A nanobody against a DUF2000 domain-containing protein

The starting design is a nanobody that sits against helices and loops of a DUF2000 domain-containing protein from Bacillota. All structures are computed, and each change in binding reflects a model's assessment of the interface, not a measurement.

Target sequence: MSIEENKCVMIIDSTLPLGLIANTSAILGITLGHKLNSIIGEDLIDASQTKHLGITNIPIPILNGSTTTIHEVLEKIKNNNWNDLVIVDFSNTAQTCKDYQIYKEKVKSIPSAMFQYLGIGLYGSSRKINKLTGNMPLLR

Starting nanobody, numbered sequentially along the chain: QVQLVESGGGLVQPGRSLRLSCAASGYNFSNRVMAWYRQAPGKQRELVASILTPTLTYYADSVKGRFTISRDNGKNTVYLQMNSLKPEDTAVYYCNVGTGEYWGQGTQVTVSS

The predicted pose of the binder on its target:
């Protein structure tokens, strides 16, 4: 039996304006690309000898969610003690800060239950990811 | 116009109870974290409790077991049930949305003999 496949998903608040949905997914993708050594493919050369930078080599479906569904997923991860999942979040606290140092200081005073999440990215075992997100539709 | 209006404050003896209400208008906050903060004279405003759903709540250690936050999304209202009140609970209590995005004007709670 081979090692179980890994899966990456994003859950994004579907009530956000389109531009903020796009920005949220971009920010989550940057962190995931940095934290995961294996999800960026090699640079490619096309038939005209033009170089194309490598991009993600796995699908990243974006699921329809809310701050409530994101909190529920995070609680499930905590309650199952799934410390091996890679989790990145983006909240209105992060979105409204002009400066990362301001964001850093604000986070110190915010209990986990108070975050208003715009989105999260998850990476890990397909079995765990599917258990957390298998009933969620794609964001349309 | 978004407005948050707190009510239910007053002067009470130690050990008694009060129930605060925060009625929201001009916006539907059913999918937002709602919170109660308090500020005693000369002190910084501090978080008391927050709620997203009945099972997704937070309480400051100083009020755990004595205070209960709840909400009625149909009335766009959040509540704070304050039992076993102590003099150190004396403060102006503020309703808040979105970790400081919207604030009410506050309601005074005074606990003294």
């Amino acid at each position: 039996m081979s090692i179980e496949e890994n899966k990456c998903v994003m859950i994004i608040d579907s009530t956000l304006p389109l531009g903020l949905i796009a920005n949220t997914s971009a920010i989550l993708g940057i962190t995931l690309g940095h934290k995961l050594n294996s999800i960026i493919g090699e640079d490619l050369i096309d038939a005209s000898q033009t170089k194309h930078l490598g991009i993600t080599n796995i699908p990243i479906p974006i699921l329809n969610g809310s701050t409530t569904t994101i909190h529920e997923v995070l609680e499930k991860i905590k309650n199952n003690n799934w410390n091996d999942l890679v989790i990145v979040d983006f909240s209105n606290t992060a979105q409204t800060c002009k400066d990362y140092q301001i964001y850093k200081e604000k986070v110190k005073s915010i209990p986990s239950a108070m975050f208003q999440y715009l989105g999260i990215g998850l990476y890990g075992s397909s079995r765990k990811i599917n258990k957390l997100t298998g009933n969620m539709p794609l964001l349309r | 116009q978004v407005q948050l209006v707190e009510s239910g404050g007053g002067l009470v003896q130690p050990g008694r109870s009060l129930r605060l209400s925060c009625a929201a208008s001009g916006y539907n906050f059913s999918n937002r974290v709602m919170a109660w903060y308090r500020q005693a004279p000369g002190k910084q405003r501090e978080l008391v409790a927050s709620i997203l759903t009945p099972t997704l709540t937070y309480y400051a250690d100083s009020v755990k077991g004595r205070f209960t936050i709840s909400r009625d999304n149909g009335k766009n209202t959040v509540y704070l049930q304050m039992n076993s009140l102590k003099p150190e609970d004396t403060a102006v209590y503020y309703c808040n949305v979105g970790t400081g995005e919207y604030w009410g004007q506050g309601t005074q709670v005074t606990v003294s003999s």

The binder's Val33, Tyr37, Leu47, Ser50 and Thr99 surround target Met114, while its Leu47 and Tyr58 meet Pro111. In CDR2, Leu52 and Leu56 lie on the target helix bearing His71. CDR1 hydrogen-bonds to target Thr68 and Gln116. Each step mutates the best binder so far, called the reference.

Step 1 changes leucine 52 to valine and tyrosine 58 to phenylalanine. The leucine touches target Thr67, Thr68 and His71, and the tyrosine Pro111. Against the reference, the variant is predicted to bind more weakly. Its placement is uncertain, but valine may be too short to reach the helix.

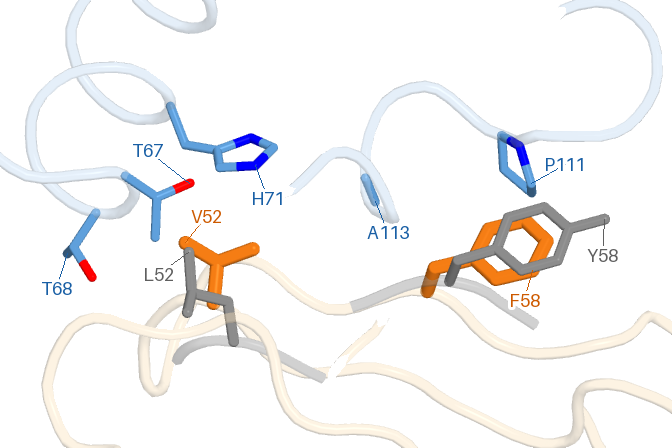
Leucine 52 to valine and tyrosine 58 to phenylalanine near target His71 and Pro111, with old side chains gray, new ones orange and target residues blue. Only one of the repeated predictions is pictured each time, with dashes for its possible hydrogen bonds; a bond that most other predictions lack is treated as absent in the text.

Step 2 changes arginine 32 to tyrosine and leucine 56 to isoleucine. The arginine hydrogen-bonds to target Gln116, and the leucine rests on His71. With these mutations, binding is expected to improve, and both are carried forward. Tyr32 lies against Gln116 without the hydrogen bond, Ile56 retains His71, and binder Thr99 loses contact with Met114. These contacts do not explain the gain.

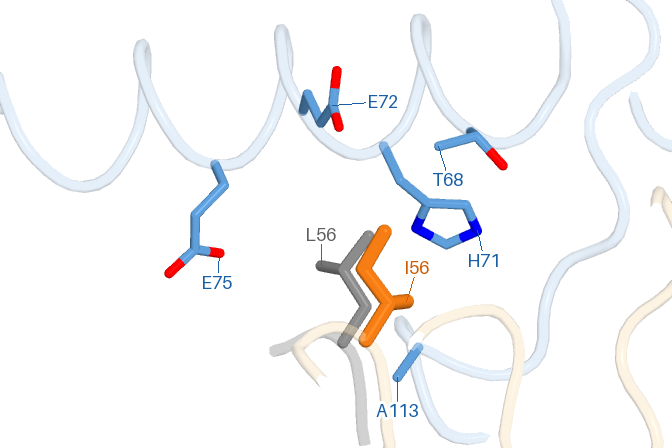
Leucine 56 to isoleucine near target His71, Glu72 and Glu75.

Step 3 changes serine 50 to aspartate and tyrosine 58 to tryptophan, at contacts with target Met114 and Pro111 respectively. The computed verdict is strongly destabilizing for binding. No reliable arrangement emerges; burying a charge beside methionine could be costly, as could the larger ring.

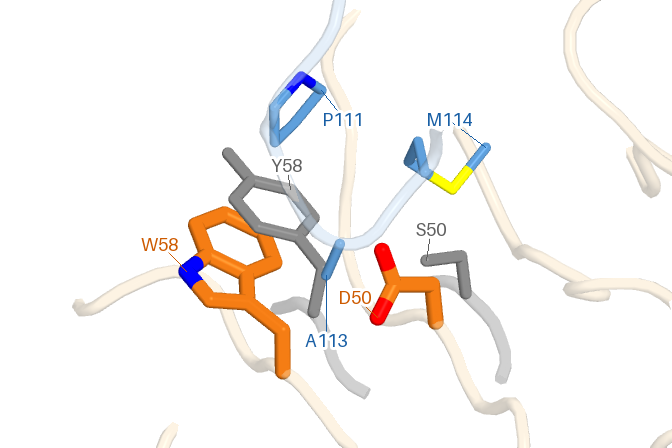
Serine 50 to aspartate and tyrosine 58 to tryptophan near target Met114 and Pro111.

Step 4 changes tyrosine 32 to phenylalanine beside target Gln116, and serine 50 to arginine beside Met114. The model expects binding to fall sharply and cannot place the variant with confidence. A long, charged arginine probably does not fit the serine's space.

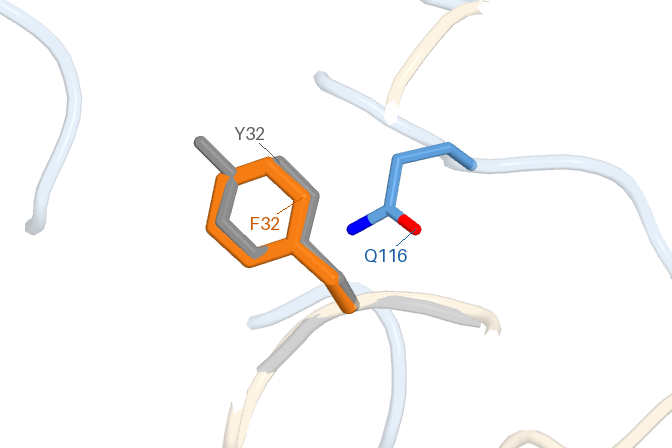
Tyrosine 32 to phenylalanine beside target Gln116, overlaid on the reference pose.

Step 5 changes tyrosine 58 to phenylalanine and threonine 99 to asparagine. The tyrosine lies on target Pro111, while the threonine only grazes Asn92. This sequence binds more tightly in the prediction and becomes the reference. Phe58 keeps the proline contact, and Asn99 both touches Met114 and hydrogen-bonds to its backbone. The amide may secure that loop, although neither mutation is tested alone. Phenylalanine's acceptance here points to valine as the trouble in step 1.

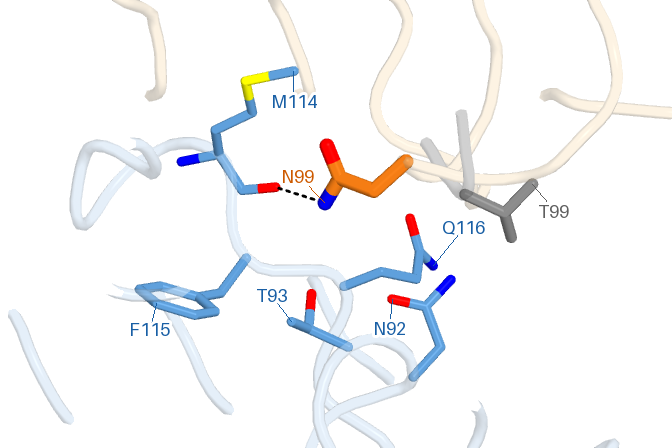
Threonine 99 to asparagine near target Asn92, Thr93 and Met114.

Step 6 changes tyrosine 32 to phenylalanine beside target Gln116, and glycine 98 to serine where the binder's backbone hydrogen-bonds to Asn92. Predicted binding is on par with the reference, which stays. Ser98 keeps the backbone bond and adds a hydrogen bond to Gln116, which Phe32 now scarcely reaches. A gain and a loss may cancel.

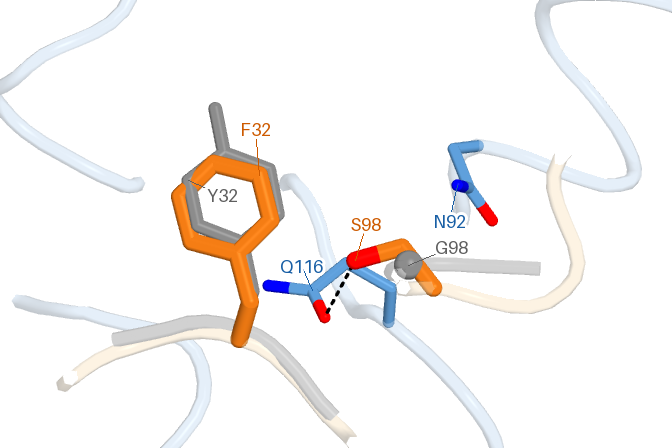
Glycine 98 to serine and tyrosine 32 to phenylalanine near target Asn92 and Gln116.

Step 7 changes valine 33 to tyrosine and threonine 57 to valine. Val33 presses on target Met114 and bonds through its backbone to Gln116; Thr57 just brushes Ala113. Compared with the reference, modelled binding is far weaker. The geometry is unresolved, but a tyrosine ring could crowd the methionine.

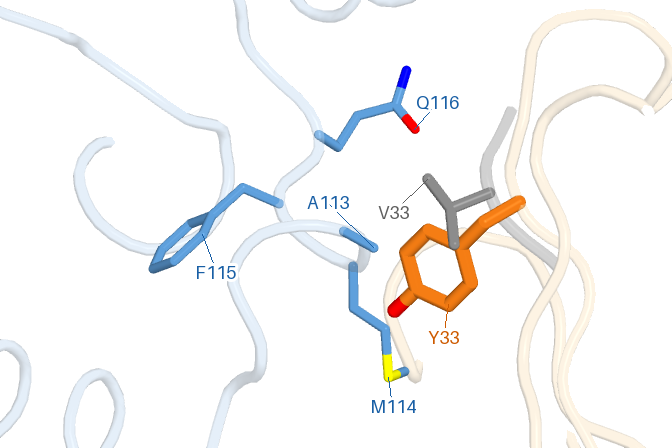
Valine 33 to tyrosine near target Met114, Phe115 and Gln116.

Step 8 changes serine 50 to asparagine at target Met114, and phenylalanine 58 to tyrosine at Pro111. If both are introduced, binding is predicted to weaken greatly, with no dependable pose. Earlier references accommodate Tyr58, so the larger polar group at 50 is the likelier cause.

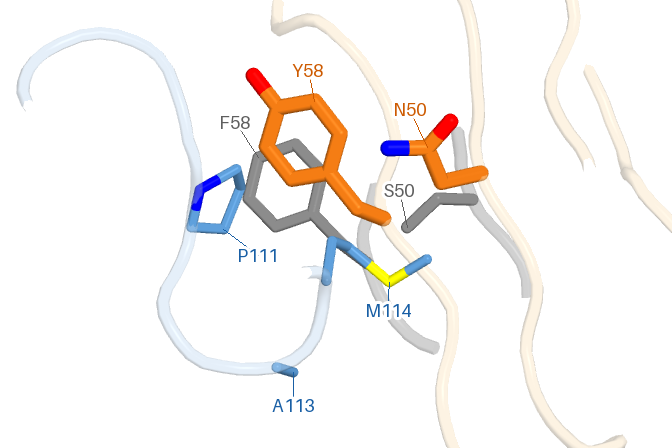
Serine 50 to asparagine and phenylalanine 58 to tyrosine near target Met114 and Pro111.

Step 9 changes asparagine 31 to tyrosine and leucine 52 to serine. Asn31 hydrogen-bonds to target Thr68 and, through its backbone, Gln116; Leu52 covers Thr67, Thr68 and His71. The pair is computed to destabilize binding severely. Placement is doubtful, but losing both an amide and a nonpolar side chain plausibly releases the helix.

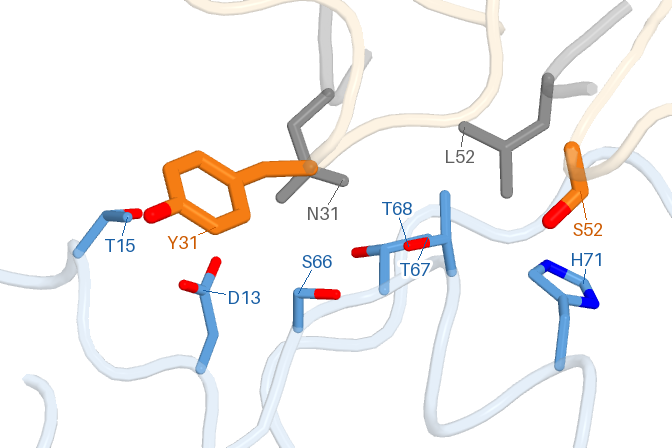
Asparagine 31 to tyrosine and leucine 52 to serine near target Ser66, Thr68 and His71.

Step 10 changes tyrosine 32 to leucine and valine 33 to serine, replacing side chains that touch target Gln116 and Met114. The model expects a steep drop in binding and finds no convincing fit. Serine would offer the methionine less nonpolar surface, and losing the ring may also matter.

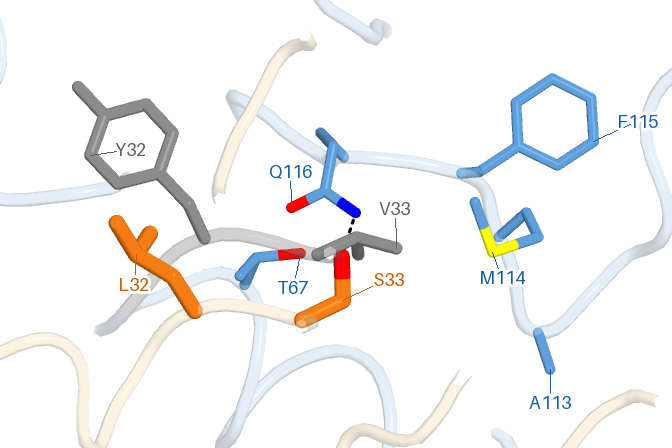
Tyrosine 32 to leucine and valine 33 to serine near target Gln116 and Met114.

Step 11 changes tyrosine 32 to phenylalanine at target Gln116, and leucine 52 to aspartate at Thr67, Thr68 and His71. This sequence is predicted to bind much more loosely, in no clear orientation. Since Phe32 is tolerated in step 6, suspicion falls on aspartate, whose charge is costly to remove from water.

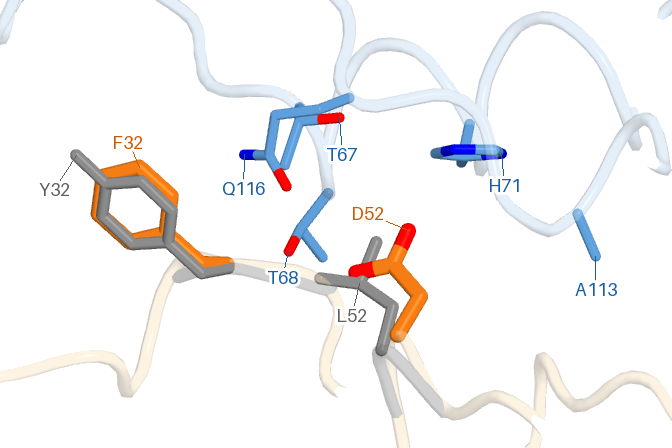
Tyrosine 32 to phenylalanine and leucine 52 to aspartate near target Gln116 and His71, overlaid on the reference pose.

Step 12 changes tyrosine 32 to leucine against target Gln116, and serine 50 to leucine against Met114. In predicted binding, the variant is far inferior to the reference. No trustworthy structure results, but even a nonpolar side chain may be too bulky at 50.

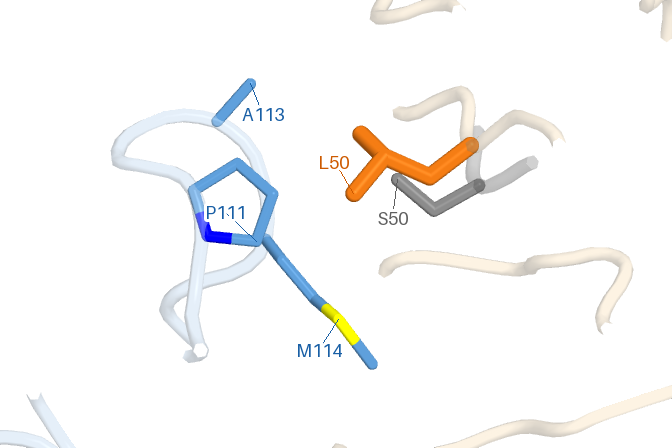
Serine 50 to leucine near target Pro111, Ala113 and Met114.

Step 13 changes tyrosine 32 to phenylalanine and valine 33 to asparagine, at contacts with target Gln116 and Met114. Relative to the reference, computed binding is much weaker. Phe32 still meets Gln116, and Asn33 keeps valine's contacts while adding a hydrogen bond to the Met114 backbone. However, binder Gly98 loses its bond to Asn92, and Asn99 no longer packs against Met114. The new bond seemingly comes at the expense of CDR3's fit.

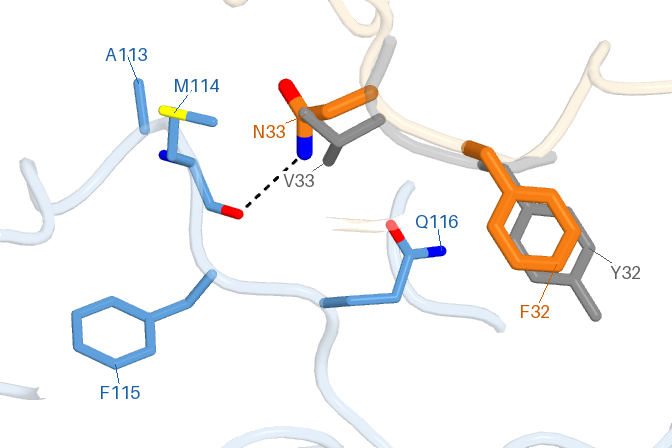
Tyrosine 32 to phenylalanine and valine 33 to asparagine near target Gln116 and Met114.

Step 14 changes tyrosine 32 to leucine and phenylalanine 58 to glycine, replacing the rings on target Gln116 and Pro111. With these mutations, binding is expected to weaken greatly. The pose is unsettled, but glycine leaves no side chain to cover the proline, and Leu32 may share the blame.

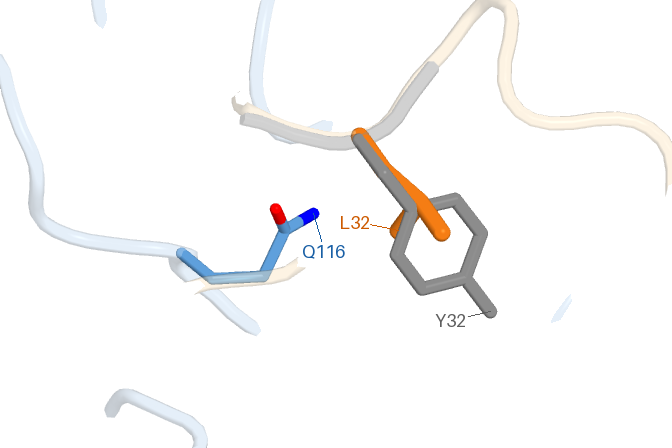
Tyrosine 32 to leucine beside target Gln116.

Step 15 changes tyrosine 32 to leucine next to target Gln116, and serine 50 to isoleucine next to Met114. The predicted effect on binding is strongly destabilizing, and the contacts cannot be assigned. Crowding would explain every replacement tried at 50, although Leu32 also appears only in poorly faring variants.

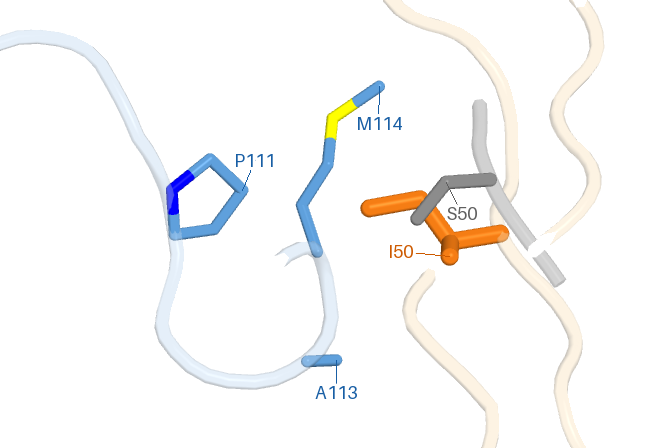
Serine 50 to isoleucine near target Pro111, Ala113 and Met114.

Step 16 changes leucine 52 to isoleucine and threonine 53 to isoleucine. The leucine spans target Thr67, Thr68 and His71, while the threonine hardly reaches Thr68. The model expects binding to rise, and both mutations are kept. Ile52 holds Thr68 and His71, and Ile53 meets Glu72. Elsewhere, binder Asn31, Ala35 and Ile56 gain contacts with Ser66, Met114 and Glu75 respectively, while Asn99 loses its bond to the Met114 backbone. Broader nonpolar coverage of the helix probably outweighs that loss.

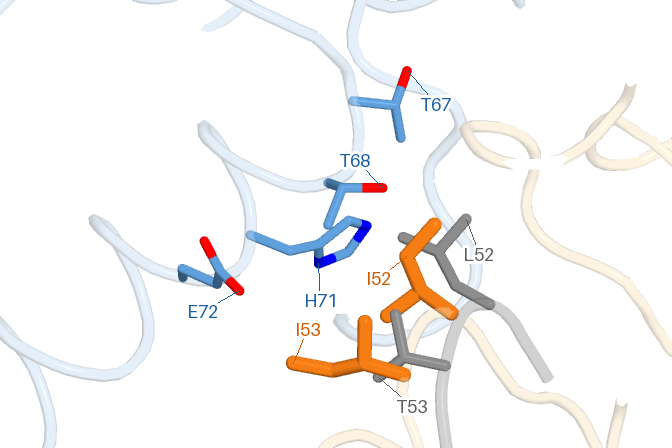
Leucine 52 to isoleucine and threonine 53 to isoleucine near target Thr68, His71 and Glu72.

This variant is the best overall, combining Tyr32, Ile52, Ile53, Ile56, Phe58 and Asn99. It is predicted to bind far better than the starting design, with moderate confidence in the modelled interface.

Final sequence: QVQLVESGGGLVQPGRSLRLSCAASGYNFSNYVMAWYRQAPGKQRELVASIIIPTITFYADSVKGRFTISRDNGKNTVYLQMNSLKPEDTAVYYCNVGNGEYWGQGTQVTVSS

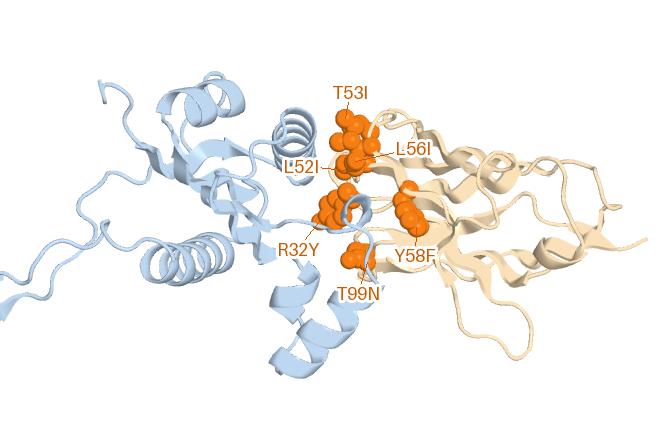
The final complex, with the target pale blue, the binder pale orange and mutated side chains as orange spheres.

The predictions favor a close, largely nonpolar enclosure for target Met114, formed by binder Val33, Ala35, Tyr37 and Leu47 and edged by Asn99, with Phe58 covering neighboring Pro111. Along the target helix from Thr68 to Glu75, they favor isoleucines at binder positions 52, 53 and 56. Tyr32 supplies a ring against target Gln116. Hydrogen bonds complete the fit, from binder Asn31 to Thr68, Asn99 to Thr93, the backbone at 31 and 33 to Gln116, and the backbone at 98 to Asn92.

Because the mutations come in pairs, individual preferences remain inferences. The predictions argue against enlarging the binder's Ser50, putting polar or bulky side chains at 33, using short or charged ones at 52, and removing the aromatic rings at 32 and 58.